The target is a phage tail protein from Lachnoanaerobaculum.

Target sequence: MRDRIYIAELGDTWDSISFKIYEDEFRIELLMNANKDLMHIFVFGGGERVKIPELHEDVSSSLPDWRK

Starting binder: DEAEEEDLELMVELQQEVNKILKYLAREGRGEEEVREWLQSVRSDEDMSEFASRFKKVLIEMKEKYGIPEDLVDRLWKIIEKLKKVIKKLKSQ

Modelled complex:
């Protein structure tokens, strides 16, 4: 099984996908880096397969994982 | 591709500035839908210079038609020029 795939909806932008997935509209660099073949799309037409990488922030990843 | 790291940074900046234009148009209540449709059609697998030329032409039209702030258009213009230069420089190595 590969990592999570998000199927883009008509009218999505990189920041709207980032907000939907990470609850943080500012993670588009992470998304675009995982989807370089899509990185020149400005407004999605719907149906694109967007790879959703895991968040790996060094500061955040050092926190205990007691709820997960 | 060897240009991936700098291309990504510039494309991220470009996407962020385009989002600002879309948010501006949404607040003004005019032009957002037309610009979104236009942006969906802007794709180039060809030369980055040709892509940049088409994008700049459309930026001029949007500024004139919908009154987009000049500083937003200027920022996009500069990012596109940087992207053109980075792509050509890395490919020529």
């Amino acid at each position: 099984m590969r990592d999570r795939i998000y199927i883009a909806e008509l009218g999505d932008t990189w920041d709207s996908i980032s907000f939907k997935i990470y609850e943080d509209e500012f993670r588009i660099e992470l998304l675009m880096n995982a989807n370089k073949d899509l990185m020149h799309i400005f407004v999605f037409g719907g149906g694109e397969r967007v790879k959703i990488p895991e968040l790996h922030e060094d500061v955040s990843s050092s926190l205990p994982d007691w709820r997960k | 591709d060897e240009a991936e790291e700098e291309d990504l940074e510039l494309m991220v900046e470009l996407q962020q500035e385009v989002n600002k234009i879309l948010k501006y148009l949404a607040r003004e209540g005019r032009g957002e839908e037309e610009v979104r449709e236009w942006l969906q059609s802007v794709r180039s697998d060809e030369d980055m210079s040709e892509f940049a030329s088409r994008f700049k032409k459309v930026l001029i039209e949007m500024k004139e038609k919908y009154g987009i702030p000049e500083d937003l258009v200027d920022r996009l213009w500069k990012i596109i020029e940087k992207l053109k230069k980075v792509i050509k420089k890395l490919k020529s190595q």

Each effect described here rests on a computer's rating of a predicted complex, so neither structures nor outcomes are measured.

The first candidate makes two changes in the binder's first helix, Q15N and Q16R. Gln15 lies against the target's Trp14, Met32 and Phe42 and hydrogen bonds to the backbone of Met39 and Ile41, while Gln16 just grazes Ile28. The pair is predicted to be advantageous and enters the working design. Asn15 keeps the packing without the hydrogen bonds, and Arg16 settles on the target's Ile28 and bonds to the backbone of Phe26. Arginine's reach may help, though the two effects cannot be separated.

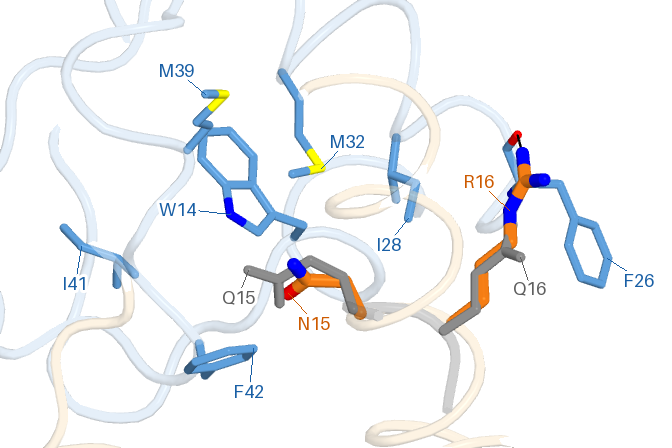
Q15N and Q16R near the target's Trp14, Phe26, Ile28, Met32 and Phe42, with old side chains gray, new ones orange and target residues blue. Each close-up shows one of several predicted models, with close polar atoms joined by dashes; the description keeps to bonds found in a majority of the models.

Next come D7A and L14F. The binder's Asp7 brushes the target's Met39, and Leu14 rests on its Phe42. The prediction is that these changes are damaging. Ala7 makes no steady contact, and although Phe14 still meets Phe42, the binder's Val18 no longer does. The bigger ring may crowd its neighbor away.

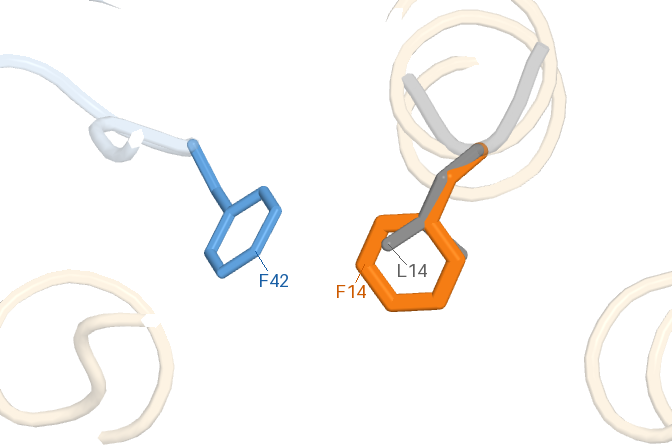
L14F beside the target's Phe42.

L8S and N15S shrink two binder side chains: Leu8, which touches the target's Met32 and Asn33, and Asn15, which touches Trp14, Met32 and Phe42. They are predicted to be tolerated, and the working design stays as it is. Ser15 retains only Met32, but Ser8 reaches Met39 and hydrogen bonds to Lys36, perhaps offsetting the lost packing.

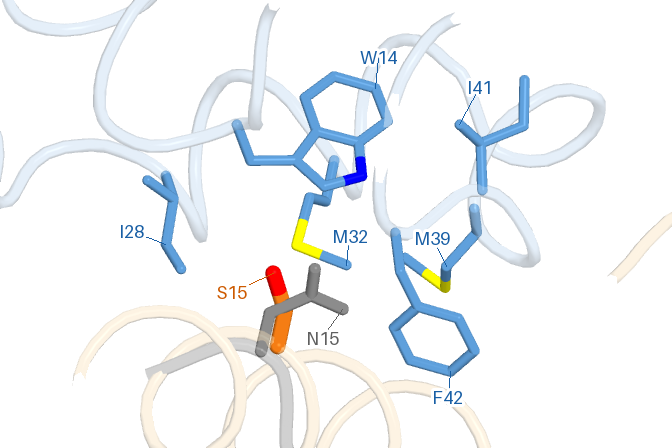
N15S with the target's Trp14, Met32 and Phe42.

Another candidate combines D7V, V12K, N19K and V42F. In the working design, Asp7 skims the target's Met39, Val12 sits on Ile28, Glu29 and Met32, Asn19 hydrogen bonds to Asp15, and Val42 lightly meets His40 and Phe42. This set is predicted to be damaging. Val7 packs on Met39, the new phenylalanine makes only glancing contact, and Lys12 and Lys19 form salt bridges with the target's Glu29 and Asp15. But position 12 gives up Ile28 and Met32, and Arg16 also leaves Ile28. Charge pairs may be a poor trade for that hydrophobic cover.

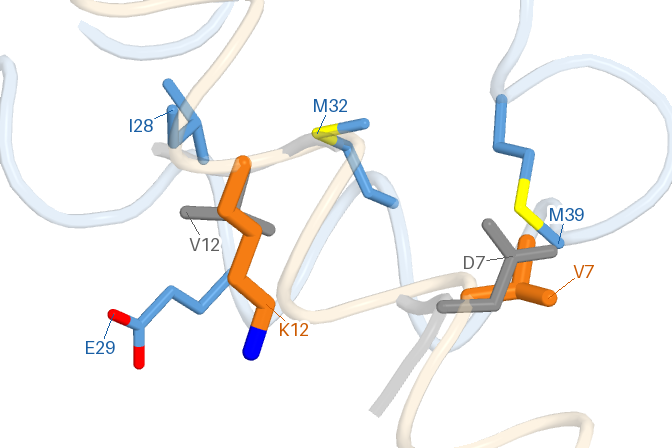
V12K and D7V with the target's Ile28, Glu29, Met32 and Met39.

M11Q, V12L, R16Y and V18I all fall in the first helix. Met11 spans the target's Met39, His40 and Phe42, Val12 covers Ile28, Glu29 and Met32, Arg16 holds Phe26 and Ile28, and Val18 touches Phe42. Together the changes are predicted to be damaging. Leu12 and Ile18 keep the same partners, whereas Gln11 retains only Met39 and Tyr16 has no steady contact, making those two the likelier causes.

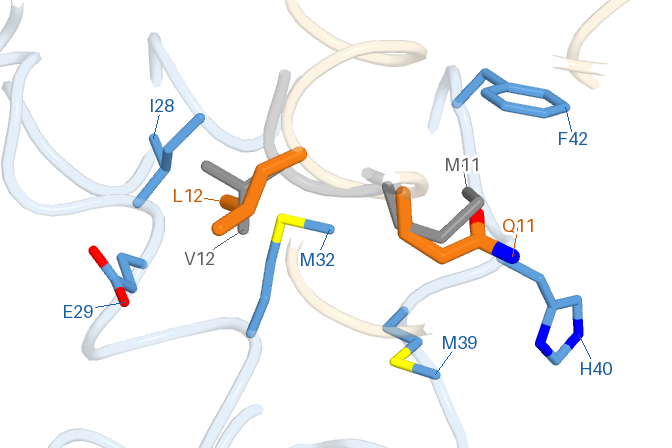
V12L and M11Q with the target's Ile28, Met32, Met39, His40 and Phe42.

D7L and R43G replace two binder residues at the fringe: Asp7, close to the target's Met39, and Arg43, which grazes His40 and Ile41. The result is predicted to be advantageous, and both changes are carried forward. Leu7 packs on Met39, a natural partner for a hydrophobic side chain. The backbone of Gly43 hydrogen bonds to the target's His40, and the binder's Glu46 now touches that histidine too. Removing the arginine may allow a closer approach, though either change could account for the gain.

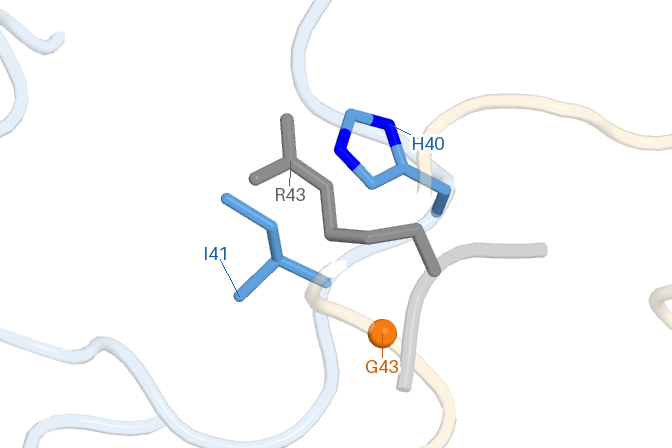
R43G near the target's His40 and Ile41, with the old binder laid onto the new pose.

The following candidate carries L7I, M11F, R16K and R36Y. Leu7 and Met11 both lean on the target's Met39, Arg16 now only skims Phe26, Ile28 and Glu29, and Arg36 touches Val43 and hydrogen bonds to the backbone of Gly11. A damaging effect is predicted. Phe11 adds His40 and Lys16 packs on Ile28, but Ile7 nearly loses Met39 and Tyr36 drops the hydrogen bond. The binder's Asn15 also leaves Phe42, and its Glu46 leaves His40. These losses plausibly outweigh the additions.

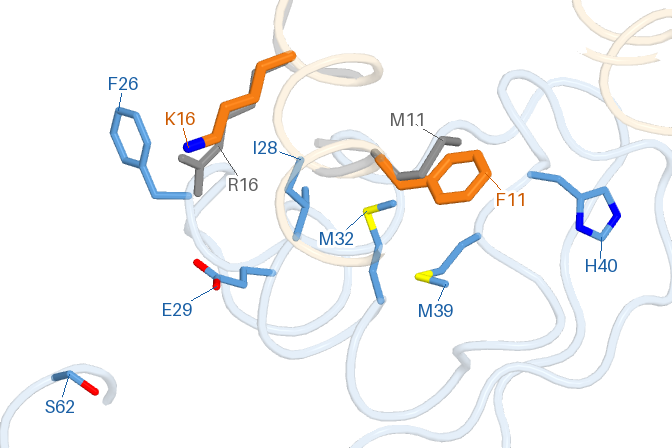
M11F and R16K with the target's Phe26, Ile28, Glu29, Met39 and His40.

Q40R and S44K alter the binder's second helix and the loop after it. Gln40 rests on the target's Val43, and Ser44 has no steady partner. The pair is predicted to be tolerated and is not kept. Arg40 touches the same valine and Lys44 finds no partner either, so the interface changes little.

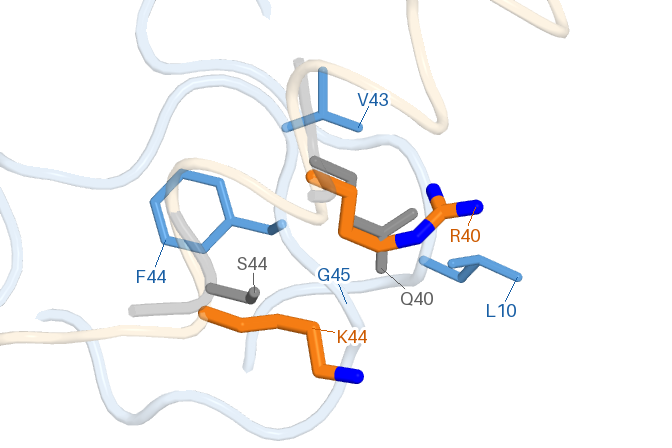
Q40R and S44K near the target's Leu10, Val43, Phe44 and Gly45.

Q40R returns alongside K23R. The binder's Gln40 lies on the target's Val43, and Lys23 forms a salt bridge with Glu25. Again the changes are predicted to be tolerated, leaving the working design unaltered. Arg40 keeps Val43, while Arg23 loses the bridge and merely brushes the target's Asp15, which suggests that this charge pair is dispensable.

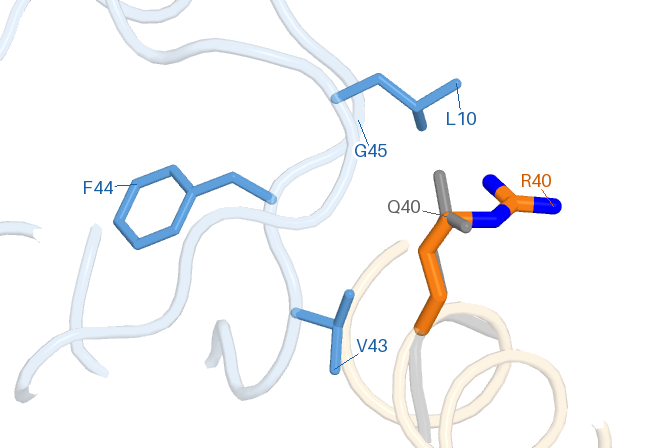
Q40R beside the target's Val43, Phe44 and Gly45.

Now Q40R is joined by V12I, S41E and F51L. Gln40 touches the target's Val43, Val12 covers Ile28, Glu29 and Met32, Ser41 has no steady contact, and Phe51 meets Phe42. This combination is predicted to be advantageous and becomes the working design. Ile12 brings an extra carbon to the same patch, Arg40 extends to Gly45, Leu51 touches both His40 and Phe42, and Glu41 stays out of contact. The binder's Leu8 gains Lys36 and Met39, although Gly43 loses its hydrogen bond. Since Q40R made little difference in two earlier pairings, snugger packing at 12 or 51 is a reasonable but unproven explanation.

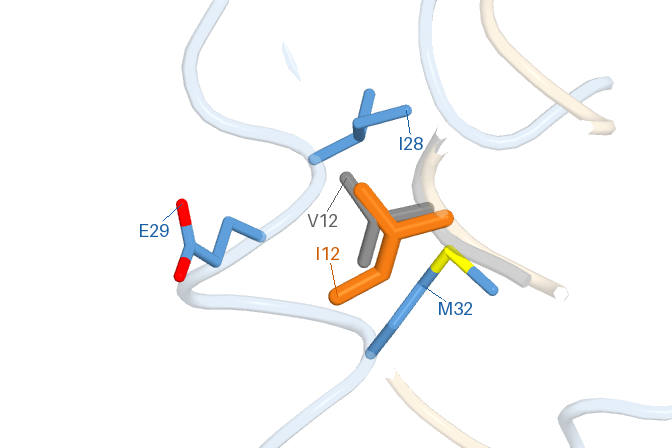
V12I against the target's Ile28, Glu29 and Met32.

R36K and F55A change the binder's Arg36, hydrogen bonded to the backbone of the target's Gly11, and Phe55, which touches Phe42. The prediction finds them tolerated, and they are not adopted. Lys36 of the binder preserves the bond and adds Val43, while Ala55 loses contact. Other binder residues surround Phe42, which may make this ring expendable.

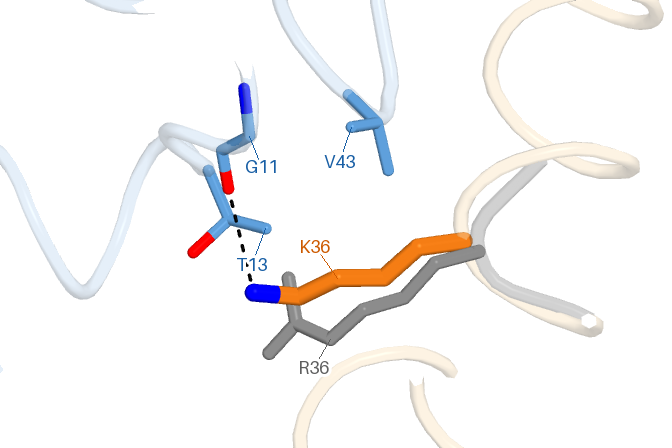
R36K with the target's Gly11, Thr13 and Val43.

Then come N15D and E46H. The binder's Asn15 nestles among the target's Trp14, Met32 and Phe42, and Glu46 lies on His40. These changes are predicted to be severely damaging. His46 keeps its partner, but the new aspartate leaves Met32 and Phe42, packing on Trp14 and Ile28 and sitting close to the target's own Asp15. Like charges probably repel here, which would fit the earlier tolerance of an uncharged serine.

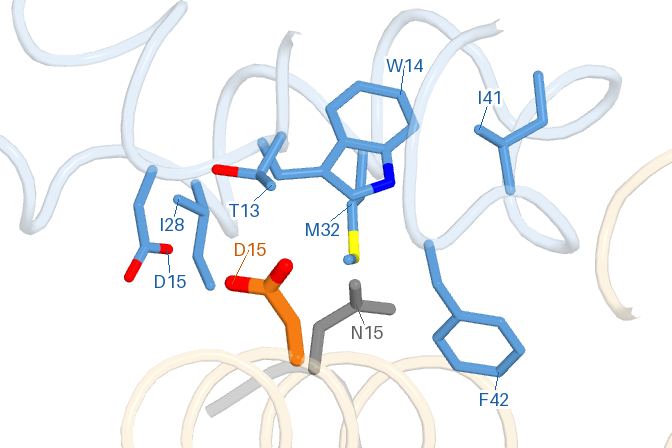
N15D near the target's Trp14, Asp15, Ile28, Met32 and Phe42.

L14Y and R16E replace Leu14, which rests on the target's Phe42, and Arg16, which now packs on Ile28 and forms a salt bridge with Glu29. The predicted effect is severely damaging. The binder can no longer be placed with confidence, so there are no reliable contacts to explain it. A glutamate facing the target's Glu29 could be repelled, and tyrosine could be too bulky, but both ideas are conjecture.

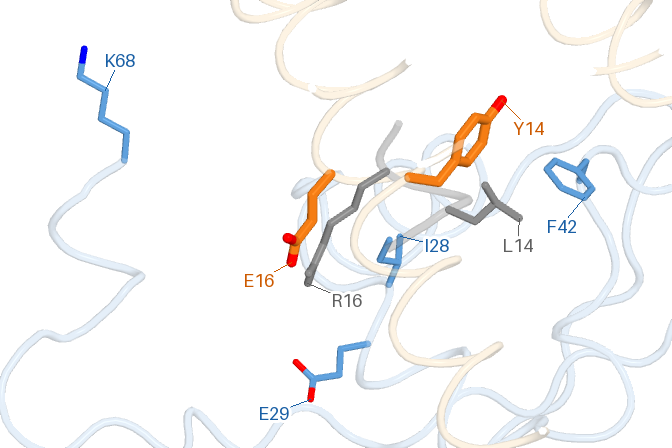
R16E and L14Y with the target's Ile28, Glu29 and Phe42.

L51M and L72M swap two binder leucines for methionine. Leu51 touches the target's His40 and Phe42, while Leu72, in the fourth helix, has no steady target contact. The swaps are predicted to be tolerated and are not retained. Met51 keeps only Phe42, and Met72 remains out of contact. Similar size and hydrophobicity probably account for the small effect.

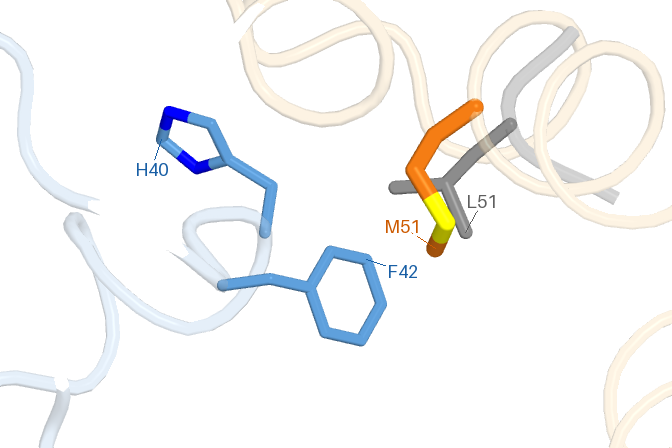
L51M beside the target's His40 and Phe42.

M48Y is paired with F55A. The binder's Met48, in a loop, lies across the target's Met39 and His40, and Phe55 meets Phe42. This candidate is predicted to be tolerated, so the working design stands. Tyr48 keeps both partners, suggesting room for a ring there. Ala55 again loses contact, and the salt bridge from Arg16 to the target's Glu29 disappears, with no evident net cost.

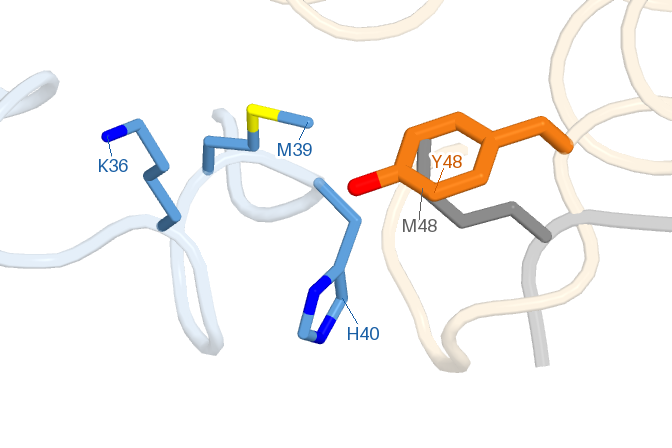
M48Y with the target's Lys36, Met39 and His40.

L8Q, I12N, R40F and E46T are tried together. Leu8 reaches the target's Met32, Asn33, Lys36 and Met39, Ile12 covers Ile28, Glu29 and Met32, Arg40 touches Val43 and Gly45, and Glu46 touches His40. The group is predicted to be damaging. Phe40 adds the target's Phe44 and Thr46 keeps His40, but Gln8 sheds Met32 and Lys36, and Asn12 trades Ile28 for a hydrogen bond to Asn33. Polar amides likely suit this largely hydrophobic patch less well.

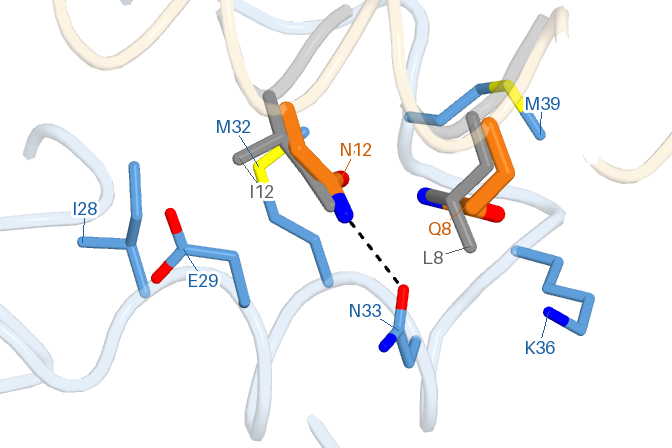
L8Q and I12N with the target's Ile28, Glu29, Met32, Asn33, Lys36 and Met39.

G43H and E46S change the binder's Gly43, which only skims the target's His40, Ile41 and Phe42, and Glu46, which rests on His40. They are predicted to be damaging. His43 packs against all three and hydrogen bonds to the backbone of Phe42 and Val43, yet Ser46 loses contact and the binder's Met48 leaves Met39. The histidine may disturb the neighboring loop, but the contacts do not clearly explain the result.

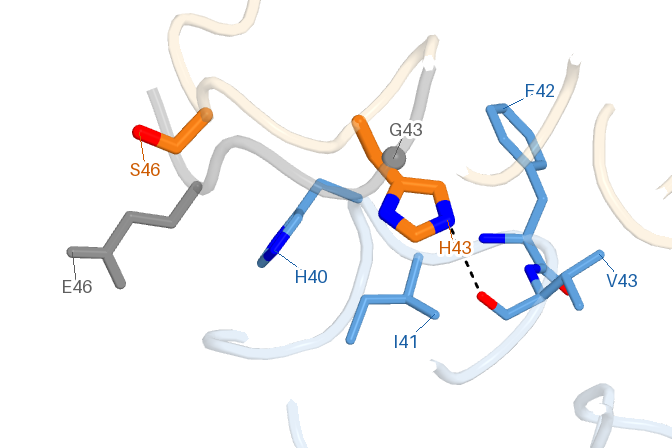
G43H and E46S with the target's His40, Ile41, Phe42 and Val43.

The best design overall carries D7L, V12I, Q15N, Q16R, Q40R, S41E, R43G and F51L. It is predicted to be far better than the start, with a confidently modelled interface.

Final binder: DEAEEELLELMIELNREVNKILKYLAREGRGEEEVREWLREVGSDEDMSELASRFKKVLIEMKEKYGIPEDLVDRLWKIIEKLKKVIKKLKSQ

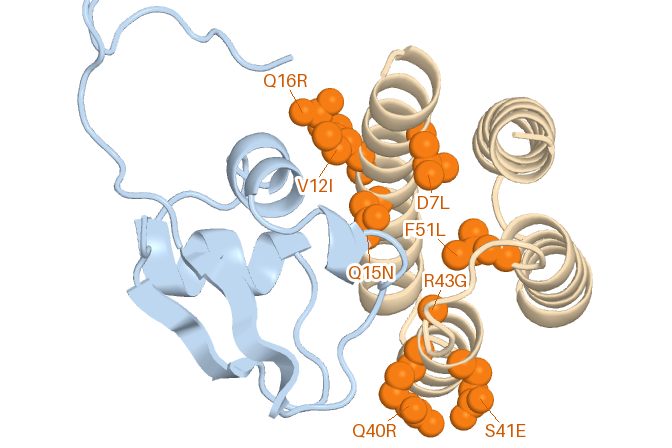
The final complex, with the target pale blue, the binder pale orange and side chains that differ from the start as orange spheres.

The predictions favor a binder that covers two areas of this target: the helical surface around Ile28, Met32 and Met39, and the loop from His40 to Val43. The first helix does much of this, with leucine at 7 and 8, methionine at 11 and isoleucine at 12. The target's Phe42 is best surrounded by medium hydrophobic side chains such as Leu14, Val18 and Leu51, while Phe55 appears optional.

Among the other binder positions, the predictions favor a small, uncharged residue at 15, arginine at 16 near the target's Ile28 and Glu29, and glycine at 43. Position 36 accepts arginine or lysine as a hydrogen bond donor to the target's Gly11, and Glu46 is worth keeping against His40. Positions 23, 44, 48 and 72 look more forgiving.

Because the changes came in groups, these preferences are inferences. The strongest warning is against negative charge at binder positions 15 and 16, close to the target's Asp15 and Glu29. The predictions also disfavor aromatic rings at 14 and polar side chains at 11 and 12, even where a polar residue brings a new hydrogen bond or salt bridge.